The target was a DUF4442 domain-containing protein from Parvularculaceae: MDAREMVKASMVNMVPFARELGVELTEVGDGSAAGRLALNDGIKNHIGTMHAGAMFTLGETVSGGASSGTFAEQLMSIRPLAAQATIRYLKIAKGDLTATAKTSDSGDVLRDRLAADGKVMFTVSVAIMDETGEEVAAMSVDWSVKKL

The starting nanobody, numbered sequentially like the target, was: QVQLVESGGGSVQAGGSLRLSCAASGRTEGILLTAWFRQAPGKERENVAVISREGDSAYYAESVKGRFTISRDNAKNTVYLQMNSLKPEDTAVYYCAAKARDDDSSHAYATGLYWGQGTQVTVSS

A model of the two together, with the target as the first chain:
């Protein structure tokens, strides 16, 4: 199993809140990730659709997958932190959600900066789609990664 | 919070085998990943293998793939490194490390890194 497959298989277990909601990572790449969250009774809002906090959790978790996937071979030796996030809620979400995330720079650039500076800051953009194919939310998550 | 104690190091001739153990104690329920690192004289510490908390996923450095196996006995809170077909280049101090949840709950994904004291492995030609 390669390092990115290990991130994909294990990262949600590192985040108990995301696991409890039912967030799953479906892809982890170099500077990218994808995930899903099925609508269930525990994460509905008062009108029966996906709670805004659950949407945020899906997006933040998938952004963490993109960050960890970028540095997957150094995972034991880094400390990643989400420093800031913004989310725009665009439409009422229908049913199950998916999210895709991408880092602001290529993985090679980010890894080179980490090696040179011992730290790197970057943004992960996240698109959240509902089951009808509509973009229902957009996120920007600022990550800080430092060598230990 | 988490204490790690390595054992099983020693001297062996090239081609031989050793099994290292890493016993964890303290707040072991917070451990997310456990790993073996090694540091040869004059070189930087390098990650050798990583195992998930459940023991169902493992990752290896290219230099040891096919020769080393990391495994976990959850009943004993112990992680092992089986080292086969040892080479003089494997001579190093081997360290167990655990990545565990950070008590700072204000940050998502925050984790700390805990180290054992190390055990010497010497492979003679």
């Amino acid at each position: 199993m390669d390092a990115r497959e290990m991130v994909k298989a294990s990262m949600v277990n590192m985040v108990p809140f995301a696991r409890e909601l039912g967030v799953e990572l479906t892809e982890v790449g170099d500077g990218s990730a994808a995930g899903r969250l099925a609508l269930n009774d525990g994460i509905k809002n008062h009108i029966g659709t996906m709670h805004a906090g659950a949407m945020f959790t899906l997006g933040e978790t998938v952004s963490g997958g993109a960050s960890s996937g970028t540095f997957a071979e150094q995972l034991m030796s880094i400390r990643p932190l989400a420093a800031q996030a913004t989310i725009r809620y665009l439409k009422i979400a229908k049913g199950d959600l998916t999210a895709t995330a991408k880092t602001s720079d290529s993985g090679d650039v980010l890894r080179d900066r980490l090696a040179a500076d011992g730290k790197v800051m970057f943004t992960v953009s996240v698109a959240i789609m509902d089951e009808t194919g509509e973009e229902v939310a957009a996120m920007s998550v600022d990550w800080s990664v430092k060598k230990l | 919070q988490v204490q790690l104690v390595e054992s099983g190091g020693g001297s062996v001739q090239a081609g031989g085998s050793l099994r290292l153990s890493c016993a964890a104690s303290g707040r072991t329920e917070g451990i997310l990943l456990t790993a073996w690192f090694r540091q040869a004289p004059g070189k930087e510490r390098e990650n050798v293998a990583v195992i998930s908390r459940e023991g169902d996923s493992a990752y290896y450095a290219e230099s040891v793939k096919g020769r080393f196996t990391i495994s976990r006995d959850n009943a004993k809170n112990t992680v092992y490194l089986q080292m086969n077909s040892l080479k003089p280049e494997d001579t190093a101090v081997y360290y167990c490390a655990a990545k565990a949840r950070d008590d700072d709950s204000s940050h998502a994904y925050a984790t700390g890194l805990y180290w054992g004291q190390g055990t010497q492995v010497t492979v003679s030609s």

All structures and outcomes here were predicted by computation, and none was measured in an assay.

Round 1 combined S57E and A58L in CDR2 with T111W in CDR3, and predicted affinity decreased sharply. Binder S57 had rested on target M1, while A58 had grazed target M1 and M6, and T111 target R79. The variant could not be placed reliably, so crowding by the larger side chains was only a possible cause. The starting design remained the template.

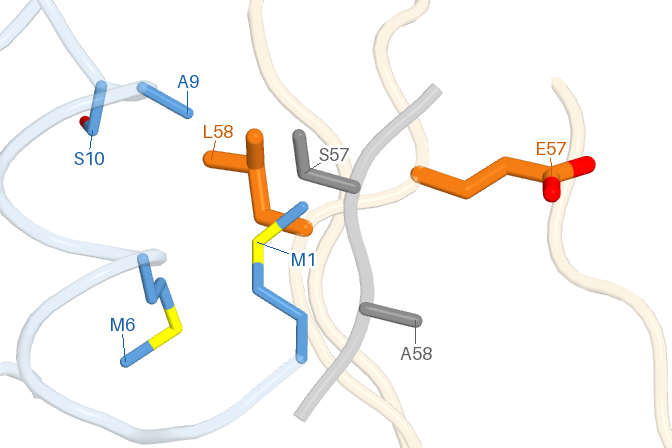
Binder A58L and S57E near target M1, M6, A9 and S10, with old side chains gray, new ones orange and target residues blue. Here and below, any dashes link polar atoms that lie close in one sampled model; some don't hold up in repeat predictions, and the text doesn't count them.

Round 2 tried G55D in CDR2 and G112V in CDR3, and the ranking hardly moved. Neither glycine had made a lasting contact; D55 now brushed target A9, and V112 stayed free. Target R19 traded a nearby like charge, binder R53, for a salt bridge with binder E54. That apparently better pairing brought no net benefit, and neither mutation was kept.

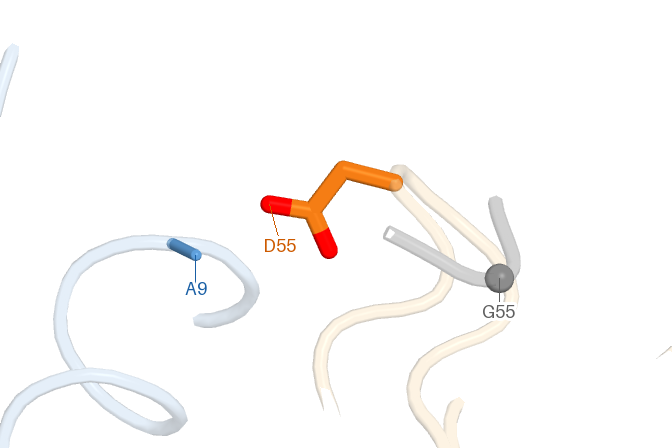
Binder G55D beside target A9, with the old binder laid onto the new pose.

With Y59N in CDR2 and K99W in CDR3, round 3 ranked far worse. Binder Y59 had lain against target A3, and K99 had hydrogen-bonded to the backbone of target L75 and I78 while leaning on M76. Tryptophan cannot reproduce lysine's flexible reach to several backbone carbonyls, a plausible cost, although no dependable pose emerged and Y59N may have contributed.

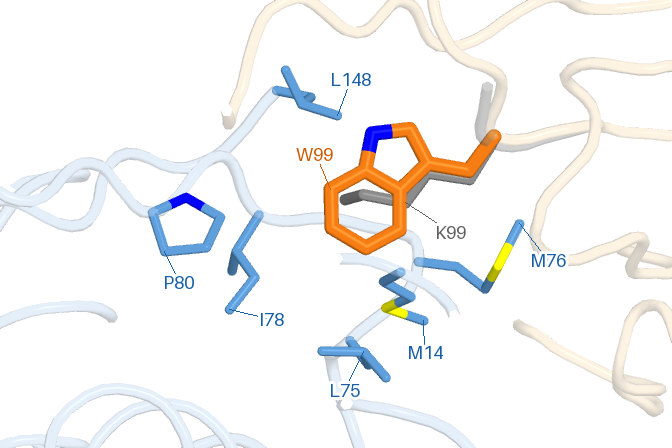
Binder K99W among target L75, M76, I78 and P80, with the variant laid onto the earlier design's pose.

Round 4 brought S52D in CDR2 and D102G and T111R in CDR3, leaving predicted affinity about level. Binder D52 added a faint contact with target S10 to the one with M6. The salt bridge from binder D102 to target R79 vanished, and R111 found no partner. New packing of binder H107 on target A82 and binder L113 on target M76 may have compensated, but the bridge appeared dispensable. The template stayed.

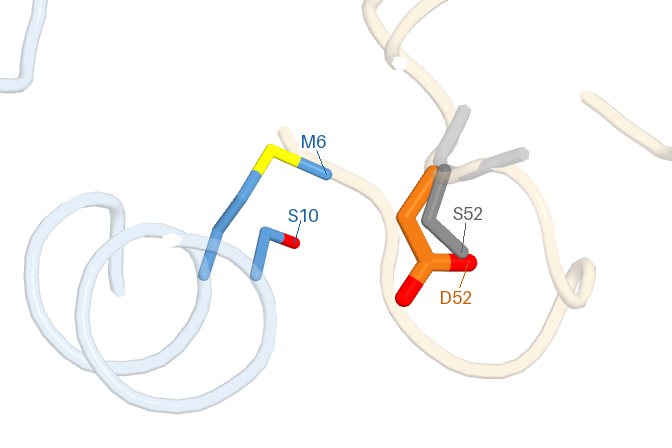
Binder S52D next to target M6 and S10.

The calculation strongly disfavored round 5, which paired L33R in CDR1 with D102Y. Binder L33 had nestled against target M14, L75 and M76, a hydrophobic patch poorly suited to a charge. The variant's placement was uncertain, but since losing the D102 bridge had been tolerated in round 4, arginine was the likelier cause.

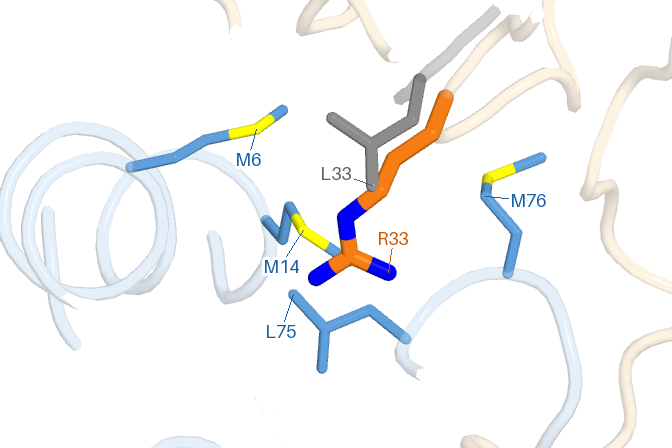
Binder L33R with target M6, M14, L75 and M76.

Round 6, carrying Y59G, R101Y and A108V, ranked worse. Glycine removed the ring that had met target A3. In CDR3, binder R101 had only skimmed target N13, M14 and P16, as A108 had target E60 and P80 to A82. Without a trustworthy pose, lost packing could not be distinguished from added bulk.

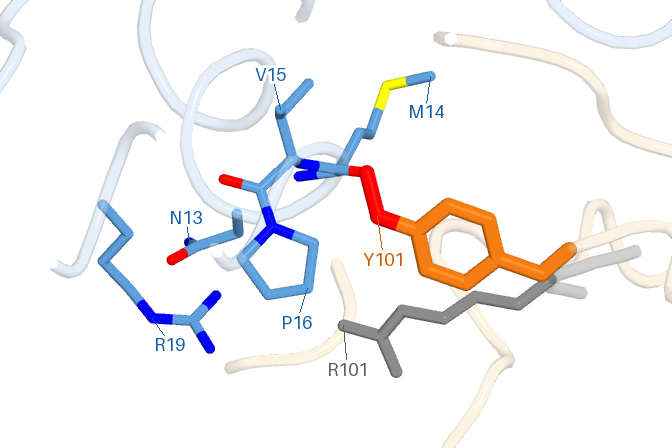
Binder R101Y near target N13, M14, P16 and R19.

Round 7 made three CDR3 mutations, A97T, R101P and L113Y, and predicted affinity fell steeply. Binder L113 had packed against target L148, whereas A97 had only lightly met target M76 and R101 had been peripheral. The complex was not modelled with confidence. Proline may have distorted the loop, or the larger residues may have fitted poorly at its base.

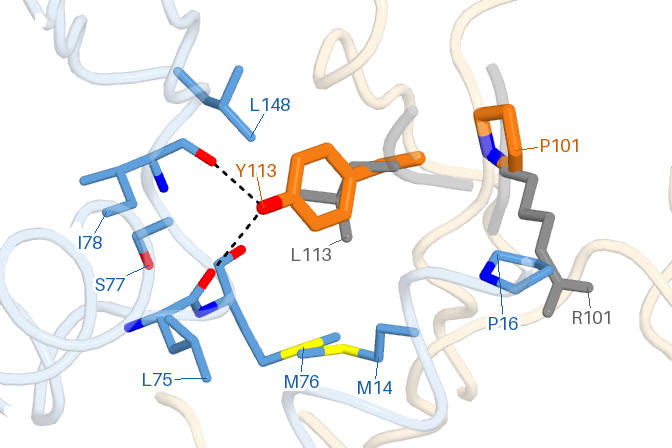
Binder L113Y and R101P with target M14, P16, M76 and L148.

In round 8, L33Y came with S52A and E54S in CDR2, and predicted affinity increased. Binder Y33 kept leucine's contacts with target M14, L75 and M76, reached M6 and hydrogen-bonded to S10. Its ring and hydroxyl seemed well matched to a hydrophobic patch with a polar rim. Binder A52 and S54 only grazed target S10 and N13, respectively. Elsewhere, binder L113 gained target M76, and binder R53 no longer sat near the like charge of target R19. No mutation could be credited alone, and all three entered the template.

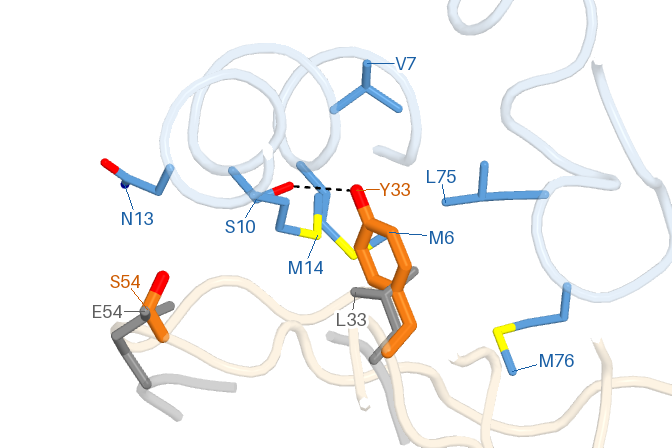
Binder L33Y and E54S with target M6, S10, N13, M14, L75 and M76.

Round 9 added L32N in CDR1 and S105P and Y109R in CDR3, and it ranked alongside the new template. Binder N32 still met target M14, and position 105 remained unengaged. R109 lost the tyrosine's packing on target V15, P80 and W143, while binder H107 and L113 let go of target L81 and M76. The contacts did not explain why this cost so little, and the mutations were dropped.

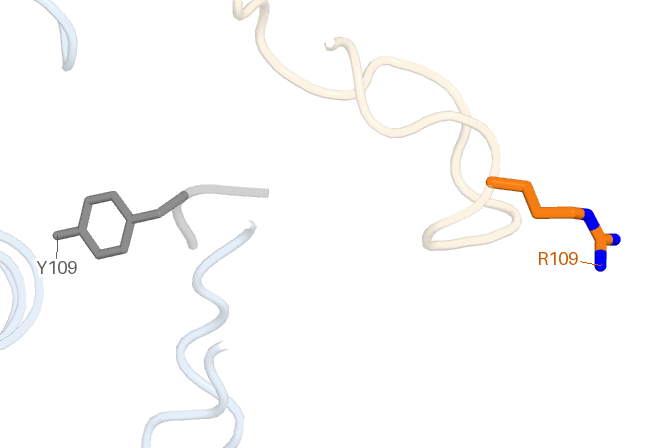
Binder Y109R, with the old binder laid onto the new pose and no target residue close enough to draw.

Y59F and D104W, in round 10, were neither favored nor disfavored by the calculation. Binder F59 covered target D2, A3 and M6 as tyrosine did in the template, suggesting that the hydroxyl was unnecessary. Position 104 in CDR3 stayed out of contact, and binder Y33 slipped off target M76. The template was unchanged.

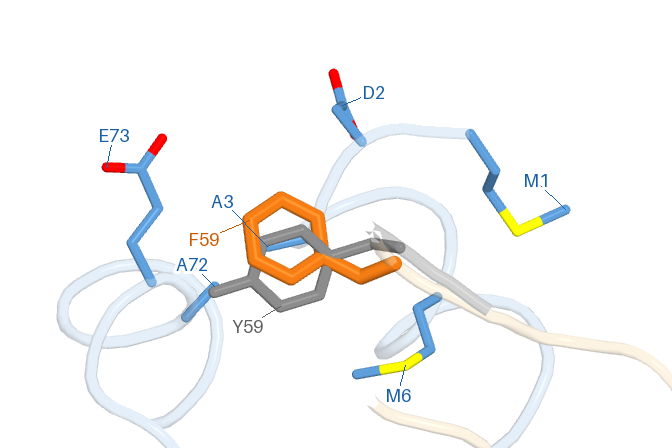
Binder Y59F against target D2, A3 and M6.

Round 11 introduced Y33D, D102G and S105T, and it ranked far worse. No reliable pose was found, but D102G had been tolerated before and binder S105 had no steady partner. Suspicion therefore fell on D33, which replaced the ring lying on target M6, M14, L75 and M76 with a short, charged side chain. Both signs of charge there had now accompanied large predicted losses.

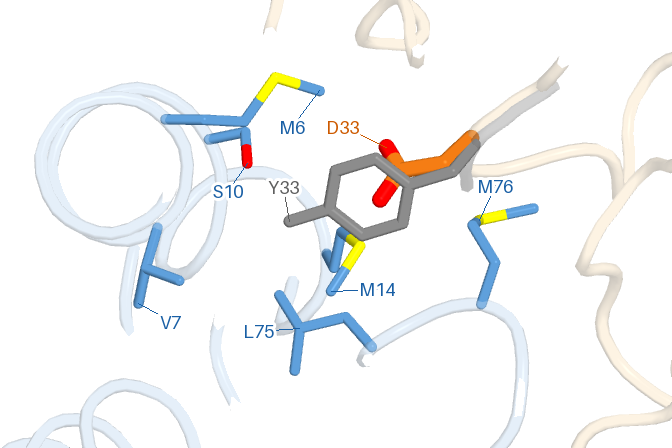
Binder Y33D with target M6, S10, M14, L75 and M76.

Round 12 combined G30S in CDR1 with G55D and L113V, and the calculation favored it. Binder D55 packed against target S10, where glycine had offered nothing, and S30 made no lasting contact. The smaller V113 held target L148, although both it and binder Y33 lost target M76. The D55 contact may have helped, but G55D had been part of a neutral pair in round 2, so any benefit probably depended on context. All three mutations were carried forward.

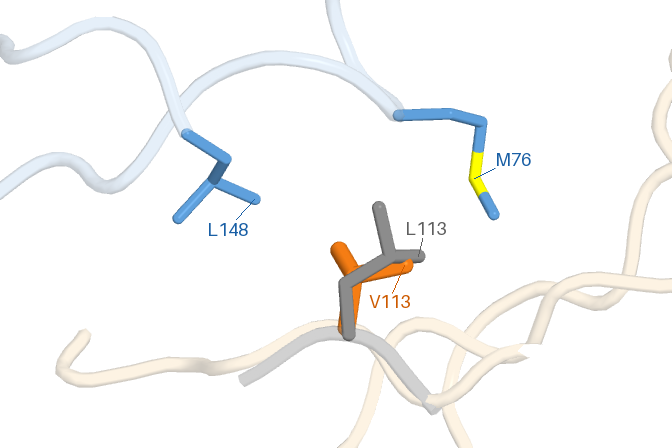
Binder L113V beside target M76 and L148.

D103P and G112V followed in round 13, and predicted affinity increased. Neither CDR3 position touched the target steadily before or after, and binder K99 lost packing on target L75, so the contacts did not account for the gain. Adding proline and removing glycine may have stiffened the loop, though G112V had brought no evident gain in round 2. Both joined the template.

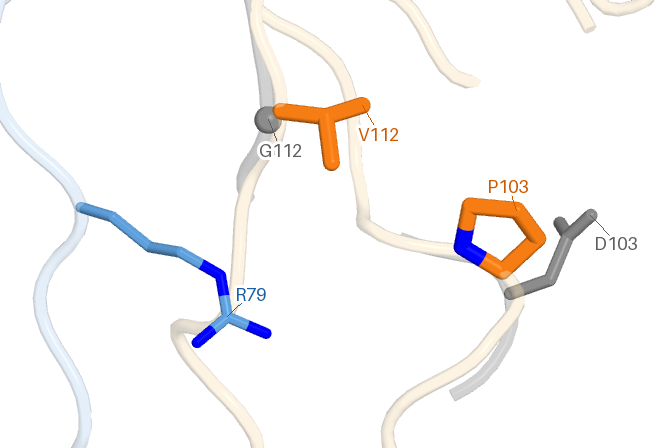
Binder G112V and D103P with target R79.

Round 14 placed A98W and S105W in CDR3 and ranked far worse. Binder W98 only brushed target M76, as alanine had, and position 105 shifted its faint contact from target R79 to L81. Binder S54 and Y109 even gained packing on target M14 and A82, respectively. These contacts left the loss unexplained; strain from the bulky rings within the loop was one possibility.

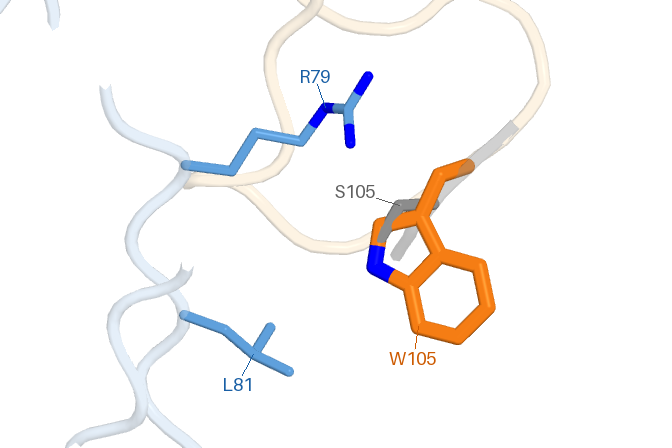
Binder S105W near target R79 and L81.

S57I, A98F and V113W made up round 15, which was heavily disfavored by the calculation. In the template, binder S57 had met target M1, V113 had met target L148, and A98 had lain at the edge of target M76. The variant had no convincing pose. Every side chain grew, echoing the losses in rounds 1, 7 and 14 and suggesting limited room at one or more of these sites.

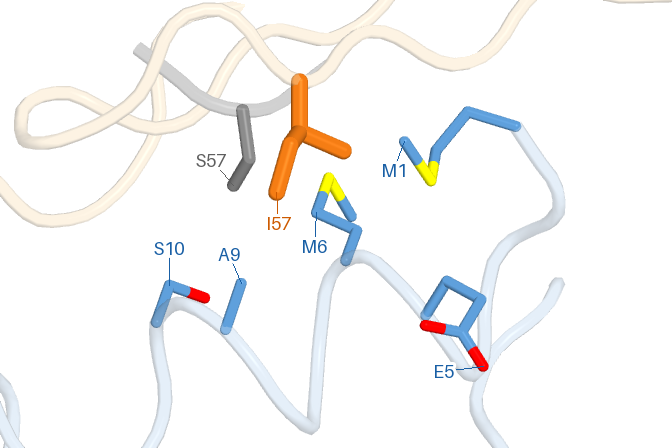
Binder S57I with target M1, E5, M6, A9 and S10.

Round 16 tested Y33F and V113I, and predicted affinity decreased. Binder F33 retained target M6, M14 and L75 and regained M76, but lacked the hydrogen bond to S10. I113 contacted target L148 just as valine had. The missing hydroxyl was the most visible explanation, although a cost from the larger isoleucine could not be excluded.

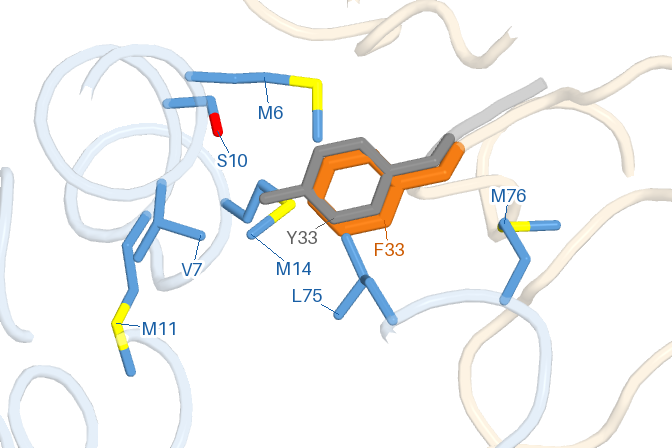
Binder Y33F with target M6, S10, M14, L75 and M76.

The best design was the round 13 template, carrying G30S, L33Y, S52A, E54S, G55D, D103P, G112V and L113V. It ranked far better than the start, and its interface was predicted with moderate confidence.

Its sequence was: QVQLVESGGGSVQAGGSLRLSCAASGRTESILYTAWFRQAPGKERENVAVIARSDDSAYYAESVKGRFTISRDNAKNTVYLQMNSLKPEDTAVYYCAAKARDPDSSHAYATVVYWGQGTQVTVSS

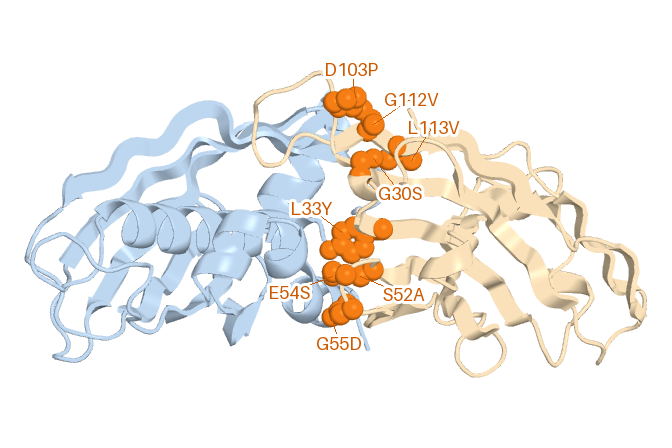
The whole final complex, with the target pale blue, the binder pale orange and side chains that differ from the start as orange spheres.

Overall, the predictions favored covering the target's hydrophobic M6, M14, L75 and M76 with binder L32, Y33, A35, F37 and V50, with tyrosine at 33 also bonding to target S10. They favored keeping binder K99 for the backbone of target L75 and I78, an aromatic ring at 59 against the target's N-terminus, and a compact aliphatic residue at 113 against target L148. Small polar residues at 54 and 55, near target S10 and N13, and the possibly loop-stiffening P103 and V112 accompanied gains. The contacts of binder D102 and Y109 appeared less essential. Disfavored designs carried a charge or phenylalanine at 33, tryptophan at 99, a replacement for R101, or added bulk at 57, 98 or 113, though each of these lessons was inferred from mutations made in groups.